The starting design was a 121-residue nanobody set against a helical surface of a hemerythrin family protein from Nitrospirota. All structures and binding effects described here were computed rather than measured, and they may be mistaken.

Target sequence: MPLISWNDTLSVHIWEFDEHHKKIINLLNGLYDAISAKKGSTIVEPVIVELIDYTRYHFAAEEKLMNKYSFPGVSGHEHEHKELIAKVVDFQEQFRAGKAKIDFSLLNFLKTWLTKHIMGTDKKYSSFLKEKGIR

Starting nanobody: EVQLVESGGGLVQAGGSLRLSCAASGRTDSTYYMGWFRQAPGKERTFVARISLIYGITYYADSVKGRFTISRDNAKNTVYLQMNSLKPEDTAIYYCAAKETYGGSENYDYWGQGTQVTVSS

Predicted structure:
Amino acid sequence: MPLISWNDTLSVHIWEFDEHHKKIINLLNGLYDAISAKKGSTIVEPVIVELIDYTRYHFAAEEKLMNKYSFPGVSGHEHEHKELIAKVVDFQEQFRAGKAKIDFSLLNFLKTWLTKHIMGTDKKYSSFLKEKGIR
Amino acid sequence: EVQLVESGGGLVQAGGSLRLSCAASGRTDSTYYMGWFRQAPGKERTFVARISLIYGITYYADSVKGRFTISRDNAKNTVYLQMNSLKPEDTAIYYCAAKETYGGSENYDYWGQGTQVTVSS
């Protein structure tokens, strides 16, 4: 059973961003599977690196579009992005130093953050851009 | 330790297509990303596209999104760049690159010799 299953309530009604969100979800589900199978760090850490890399890529795409159309909430949205990235980078540093574990506590944090961000924060730009006819 | 050989470059009219190939040999099992960069005359080398070798996740520069597609053939250790709707500003030497370490350096570890792509108007 995947950690997160895609469903249409997660859609932000922008095809590119829905595809990005699906790939992030797949990476999280892959991390869940690797932890559940008790895979070692040589399997698990590359998943985290990919998740960070792809999330940065996705955030850059969102921020570019929000700025292009002058979405009023862009500064608050970018702040949420920066906070997540800072937390994940800090976790990665602690993990490499042997001070943190990749476990279900991390997964629950990431699941909760992602679903709340998509369902709440991302939906704000979705409504704004829908009024402008952007899909 | 990893050798990269590009092919498929050439001269093409604006609006046309080309497919670049990058064949990898040597110790490829430690390689995390493979991708393409390009360098126009007198300019810095810039990112074009990359693909994760573990998960097949693709990344693109904004200037090529929707026009270029990166893909791989695991059986042949080959990465492809399908370039459609080519523009004169796509004219450059295209380099294949591979990144061996994950999470360490942002620089790519291995580079091919490059293949010239010229798009005429």

Residues are numbered sequentially along each chain, without an antibody scheme. In the binder's CDR1, Tyr32 and Tyr33 hydrogen-bonded to the target's Glu50 and Asp53, respectively. In CDR2, Ser52 and Tyr59 also bonded to Glu50, while Tyr55, Ile57 and Tyr59 covered a stretch of target running from Val47 to Tyr57. Tyr102 of CDR3 rested on the target's Glu45, Pro46 and Val49. From the framework, Asp62 and Lys65 formed salt bridges with the target's Lys64 and Glu16.

Each mutant was built on, and compared with, the best design so far, called the reference.

## Tyr55 to Ala

Replacing Tyr55 with Ala gave a predicted loss in affinity. The CDR2 tyrosine had lain against the target's Val47 and Glu50, and the mutant could not be placed reliably. A methyl group probably left too much of that surface uncovered.

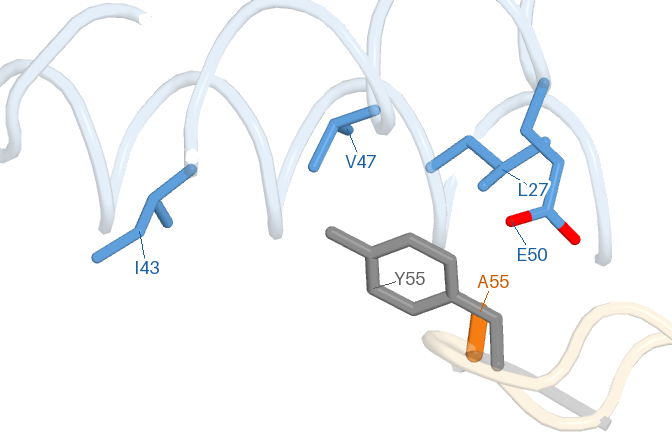
Tyr55 to Ala near the target's Leu27, Ile43, Val47 and Glu50, with the old side chain gray, the new one orange and target residues blue. Here and below, any dashes link polar atoms that lie close in one sampled model; only those that persist from model to model count as bonds in the text.

## Tyr33 to Phe

When Tyr33 was changed to Phe, the model indicated looser binding. This CDR1 residue had both touched and hydrogen-bonded to the target's Asp53. Phenylalanine keeps the ring but lacks the hydroxyl, which may explain why no dependable binding position emerged.

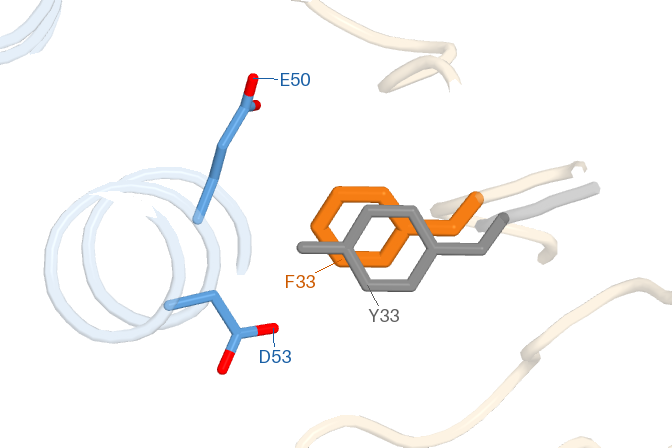
Tyr33 to Phe beside the target's Glu50 and Asp53.

## Thr58 to Glu

With Thr58 changed to Glu, the binder was predicted to bind better. The CDR2 threonine had only grazed the target's Lys23, Tyr54 and Tyr57, and the glutamate grazed just the tyrosines. These contacts did not account for the gain. The mutant became the reference.

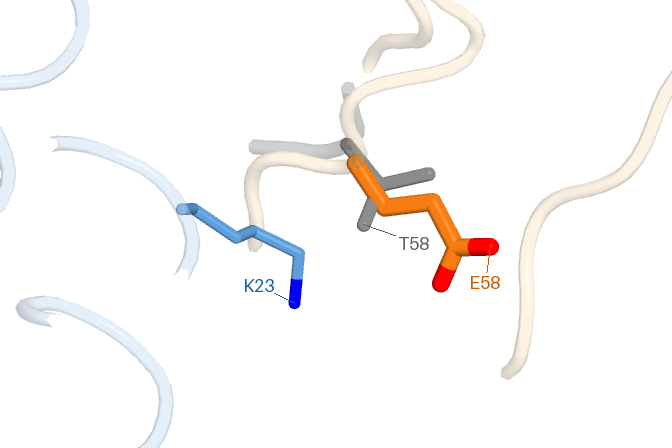
Thr58 to Glu with the target's Lys23.

## Tyr33 to Phe, with Glu58 present

The affinity of the Tyr33 to Phe mutant was estimated to be lower than that of the new reference. Tyr33 had leaned on the target's Glu50 and bonded to Asp53, whereas Phe33 hardly reached either. The neighboring binder residue, Tyr32, also lost its hydrogen bonds to the backbone of the target's Pro46 and Glu50, although the binder's Ile57 gained contact with the target's Lys23. The hydroxyl therefore seemed to help seat CDR1 against the acidic surface.

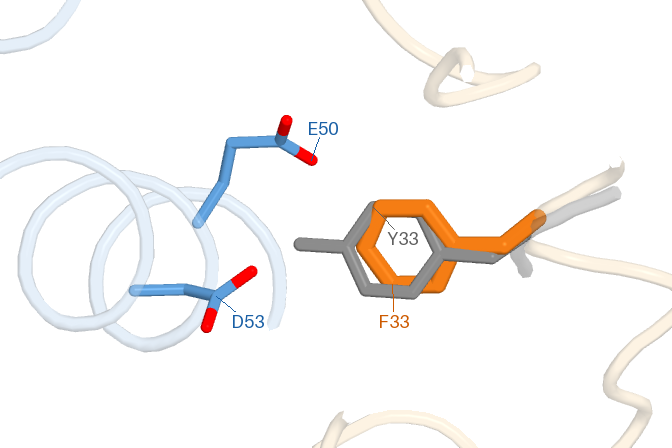
Tyr33 to Phe with the target's Glu50 and Asp53.

## Tyr55 to Met

Scored against the target, Tyr55 to Met showed a computed drop in affinity. In this reference the tyrosine spanned the target's Leu27, Val47 and Glu50. Methionine kept Val47 and Glu50 but lost Leu27, suggesting that a flexible hydrophobic chain covered the patch less well than a broad ring.

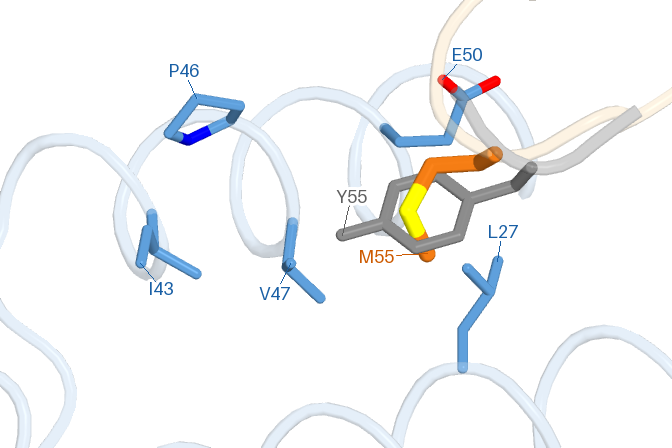
Tyr55 to Met among the target's Leu27, Ile43, Pro46, Val47 and Glu50.

## Tyr32 to Arg

Introducing Arg in place of Tyr32 led to tighter predicted binding. The CDR1 tyrosine had touched the target's Val49 and hydrogen-bonded to Glu50 and to the backbone of Pro46 and Glu50. Arginine made no lasting contact, so direct interactions did not explain the result. A positive charge near the target's Glu50 and Asp53 may have helped at longer range. Arg32 was carried forward.

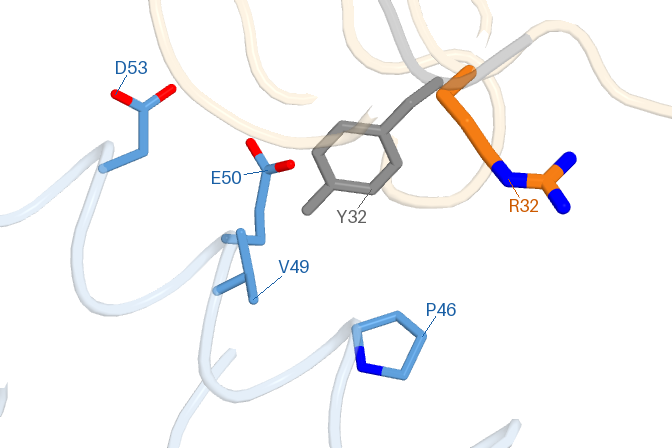
Tyr32 to Arg near the target's Pro46, Val49, Glu50 and Asp53.

## Tyr55 to Glu and Ile57 to Leu

With Tyr55 changed to Glu and Ile57 to Leu, the binder was expected to bind far worse. Tyr55 had covered the target's Leu27, Val47 and Glu50, and Ile57 had touched Leu27 and Tyr54. The mutant had no well-defined placement. A carboxylate would plausibly be unwelcome beside hydrophobic residues and Glu50, but leucine also altered the shape at position 57, and the two effects could not be separated.

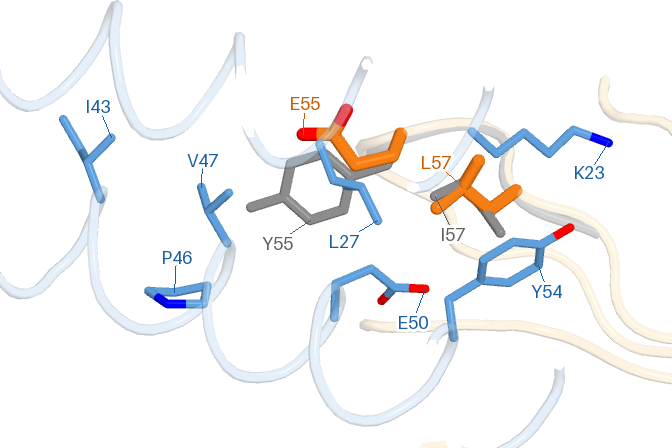
Tyr55 to Glu and Ile57 to Leu, laid onto the reference pose, near the target's Leu27, Val47, Glu50 and Tyr54.

## Ile54 to Arg

The Ile54 to Arg mutant had an estimated affinity close to that of the reference. The CDR2 isoleucine had made no persistent contact, and arginine merely brushed the target's Thr42, Ile43 and Pro46. Elsewhere, the binder's Arg32 gained salt bridges to the target's Glu50 and Asp53 and contact with Val49, while the binder's Tyr102 left Val49. These shifts brought no clear net benefit, and Ile54 was retained.

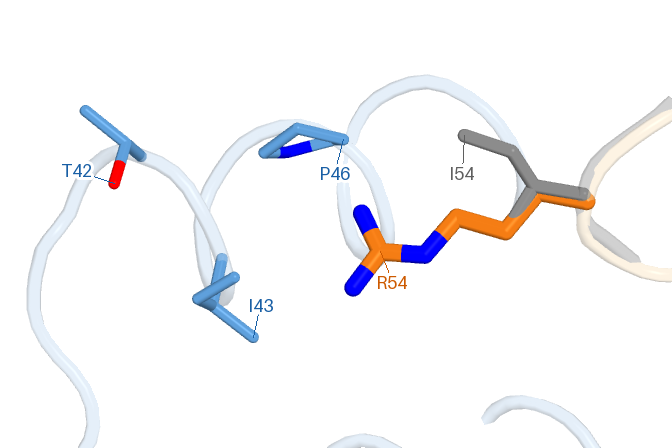
Ile54 to Arg beside the target's Thr42, Ile43 and Pro46.

## Tyr59 to Leu

Replacing Tyr59 with Leu produced a large predicted loss in affinity. This CDR2 tyrosine had lain against the target's Asp53, Tyr54 and Tyr57, with hydrogen bonds to Glu50, Asp53 and the Tyr54 backbone. Leucine offers neither a ring nor a polar tip, and the model could not settle on a complex.

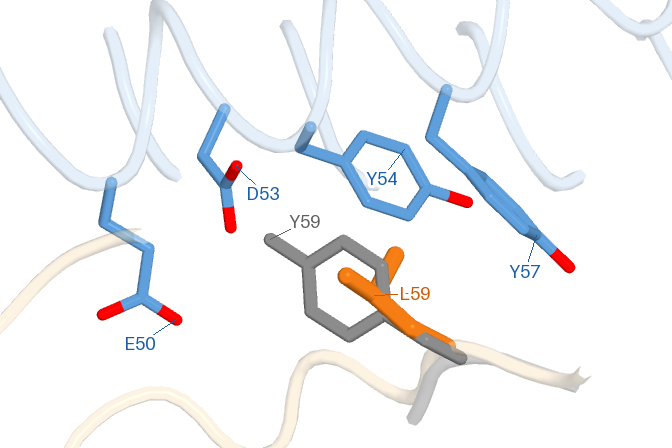
Tyr59 to Leu with the target's Glu50, Asp53, Tyr54 and Tyr57.

## Tyr59 to Asp

When Tyr59 became Asp, much looser binding was predicted. No reliable arrangement replaced the tyrosine's packing and hydrogen bonds. Aspartate was probably too short to fill the site, and its charge would be expected to repel the target's Glu50 and Asp53.

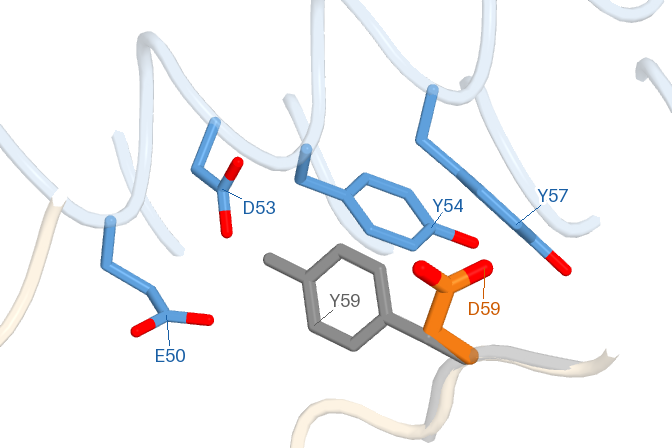
Tyr59 to Asp, superposed on the reference pose, with the target's Glu50, Asp53, Tyr54 and Tyr57.

## Tyr59 to Arg

With Tyr59 changed to Arg, the binder was computed to bind far worse. Arginine could in principle pair with the acidic target residues that the tyrosine had bonded to, yet its complex remained uncertain. Complementary charge apparently could not substitute for a rigid ring fitted against the target's Tyr54 and Tyr57.

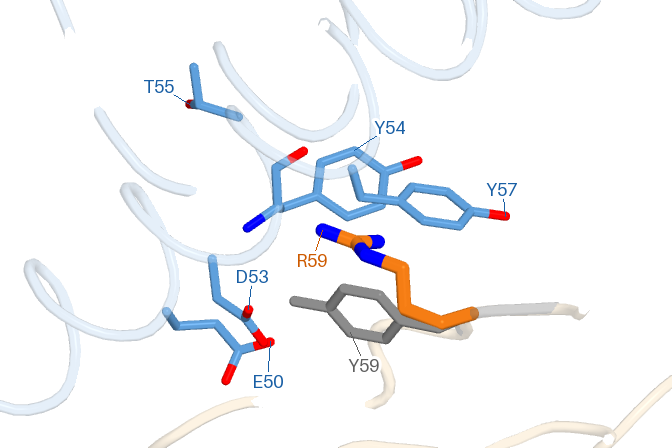
Tyr59 to Arg, laid onto the reference pose, among the target's Glu50, Asp53, Tyr54, Thr55 and Tyr57.

## Ile57 to Arg

The estimated affinity of the Ile57 to Arg mutant fell far below that of the reference. Isoleucine had nestled against the target's Leu27 and Tyr54, and the mutant found no convincing position. A long, charged side chain probably fitted poorly at this hydrophobic contact, despite the acidic residues nearby.

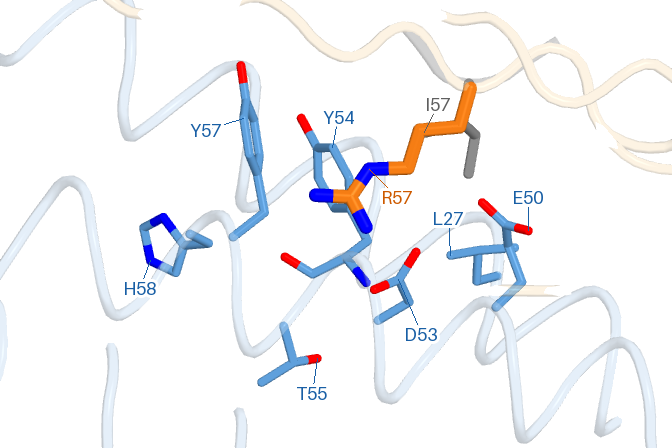
Ile57 to Arg, superposed on the reference pose, near the target's Leu27, Glu50, Asp53 and Tyr54.

## Ser52 to Thr and Tyr59 to Phe

The mutant combining Ser52 to Thr with Tyr59 to Phe showed a large computed loss in affinity. Ser52 had only skimmed the target's Glu50, whereas Tyr59 had bonded to Glu50, Asp53 and the Tyr54 backbone. The mutant could not be positioned with confidence. Loss of the tyrosine hydroxyl was a plausible cause, but crowding by threonine's extra methyl group could not be excluded.

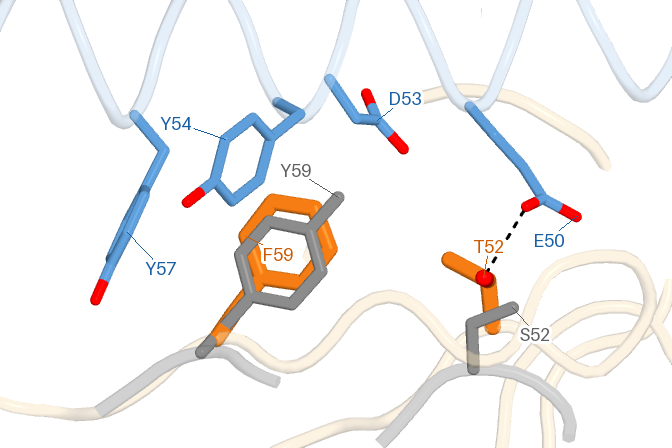
Ser52 to Thr and Tyr59 to Phe with the target's Glu50, Asp53, Tyr54 and Tyr57.

## Tyr55 to Phe

Introducing Phe in place of Tyr55 gave tighter modelled binding. Phenylalanine kept the contacts with the target's Leu27, Val47 and Glu50 and added Pro46. The binder's Arg32 and Tyr33 also settled against the target's Val49 and Asp53, respectively, while its Tyr102 lost Pro46. Taken with the alanine and methionine mutants, this suggested that the largely nonpolar patch favored a ring and was better served without the hydroxyl. This mutant became the reference.

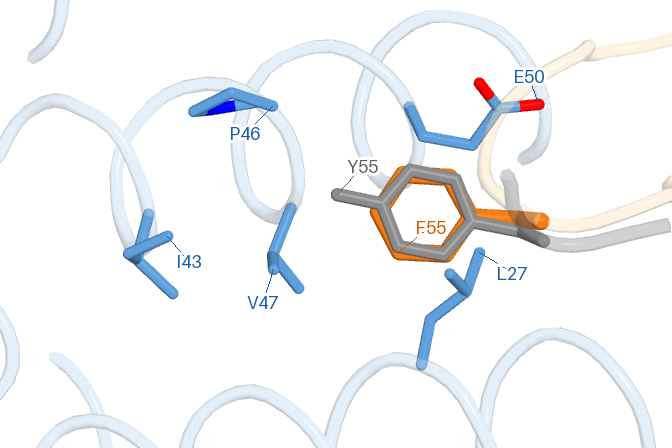
Tyr55 to Phe among the target's Leu27, Ile43, Pro46, Val47 and Glu50.

## Tyr59 to His

With Tyr59 changed to His, the binder was predicted to bind much worse. The tyrosine had still been packed against the target's Asp53, Tyr54 and Tyr57 and bonded to Glu50 and the Tyr54 backbone. Histidine is aromatic and can form hydrogen bonds, but it yielded no trustworthy complex, perhaps because its smaller ring could not span the same distance.

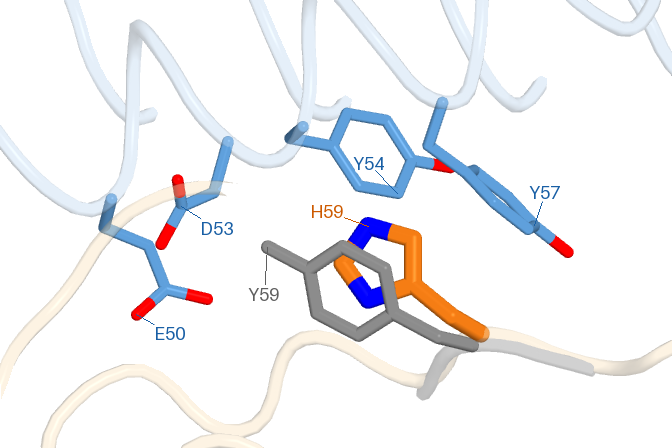
Tyr59 to His, laid onto the reference pose, with the target's Glu50, Asp53, Tyr54 and Tyr57.

## Ile54 to Arg, with Phe55 present

On this reference, the affinity of the Ile54 to Arg mutant was estimated to be about unchanged. Arginine rested on the target's Pro46, which isoleucine had only grazed, but the binder's Tyr33 lost its packing against the target's Asp53. The two changes may have offset each other, and the reference stood.

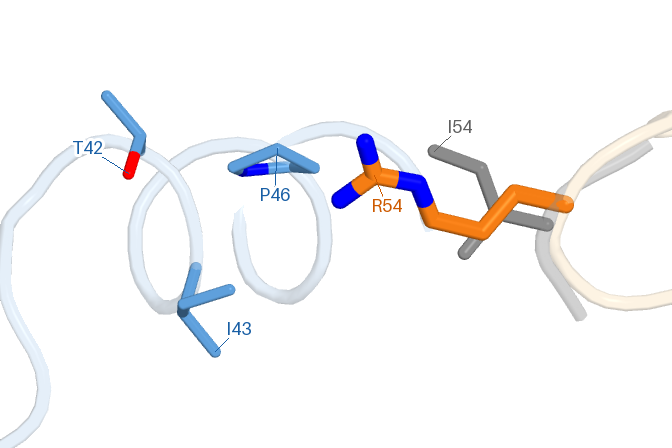
Ile54 to Arg near the target's Thr42, Ile43 and Pro46.

## Ile54 to Arg and Thr101 to Gly

Together, Ile54 to Arg and Thr101 to Gly gave a predicted gain in affinity. Arg54 again lay on the target's Pro46. In CDR3, Thr101 had lightly touched Pro46, and glycine made no stable contact. However, the binder's Tyr102 regained Pro46 and formed a hydrogen bond from its backbone to the target's Arg96, while the binder's Arg32 made a salt bridge with the target's Asp53.

Because Arg54 alone had been neutral on the same reference, the gain pointed to Gly101, either by itself or in partnership with Arg54. Glycine's backbone freedom may have let the loop settle closer. Both replacements were kept.

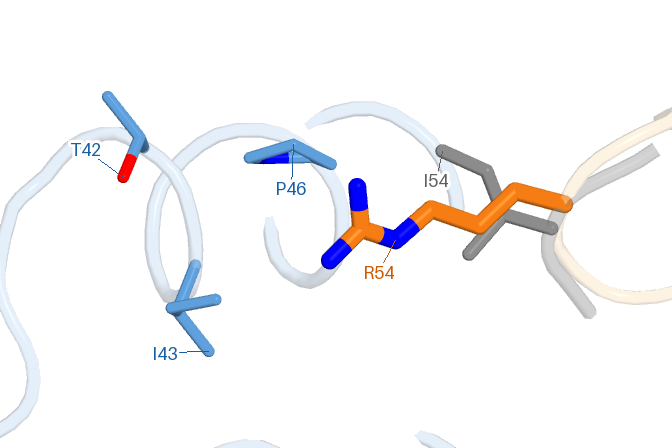
The Ile54 to Arg replacement with the target's Thr42, Ile43 and Pro46.

## Tyr59 to Leu, with Arg54, Phe55 and Gly101 present

When Tyr59 was changed to Leu in this reference, far looser binding was predicted. Leucine still touched the target's Tyr54 and Tyr57, but it lost Asp53 and the hydrogen bonds to Glu50 and the Tyr54 backbone. The binder's Tyr33 also stopped packing against the target's Glu50 and Asp53. Hydrophobic contact alone seemed insufficient, and Tyr59 may have helped hold Tyr33 in place. The replacement was discarded.

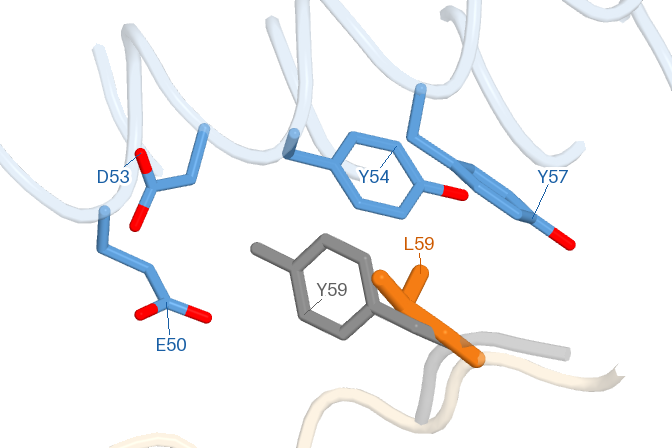
Tyr59 to Leu beside the target's Glu50, Asp53, Tyr54 and Tyr57.

## The final design and what the target favored

The best design carried Tyr32 to Arg, Ile54 to Arg, Tyr55 to Phe, Thr58 to Glu and Thr101 to Gly. It was predicted to bind far better than the starting nanobody, and its interface was modelled with confidence.

Final nanobody: EVQLVESGGGLVQAGGSLRLSCAASGRTDSTRYMGWFRQAPGKERTFVARISLRFGIEYYADSVKGRFTISRDNAKNTVYLQMNSLKPEDTAIYYCAAKEGYGGSENYDYWGQGTQVTVSS

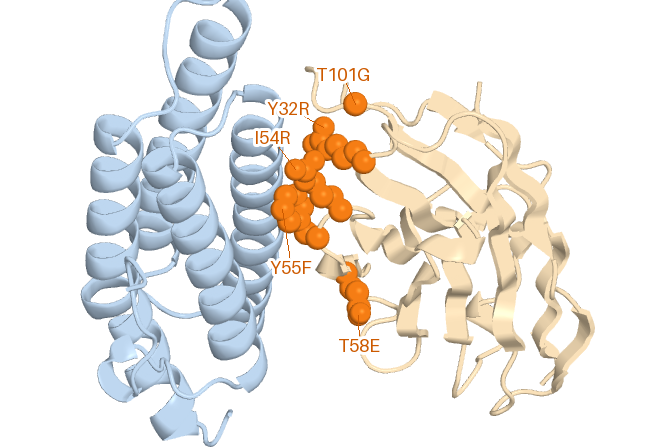
The final complex, with the target pale blue, the binder pale orange and side chains that differ from the start shown as orange spheres.

The predictions favored a binder that met the target's acidic pair, Glu50 and Asp53, with hydrogen-bond donors. Tyr33 and Tyr59 supplied these on rigid rings, supported by Ser52 and the positive charge of Arg32. Tyr59 also packed against the target's Tyr54 and Tyr57, and every mutant lacking it fared much worse.

The adjoining nonpolar surface, formed by the target's Leu27, Pro46, Val47 and Tyr54, favored a plain aromatic ring at binder position 55 and a compact hydrophobic residue, isoleucine, at 57. Charged side chains suited the margins, where the binder accommodated Arg54 and Glu58 and kept its framework salt bridges. In CDR3, the models favored Gly101, tested only with Arg54, next to a Tyr102 that reached the target's Pro46, Val49 and Arg96.

The changes to avoid, on these predictions, were removing the hydroxyl of Tyr33, replacing Tyr59, giving up the ring at position 55, and putting charge into the hydrophobic contact made by Ile57.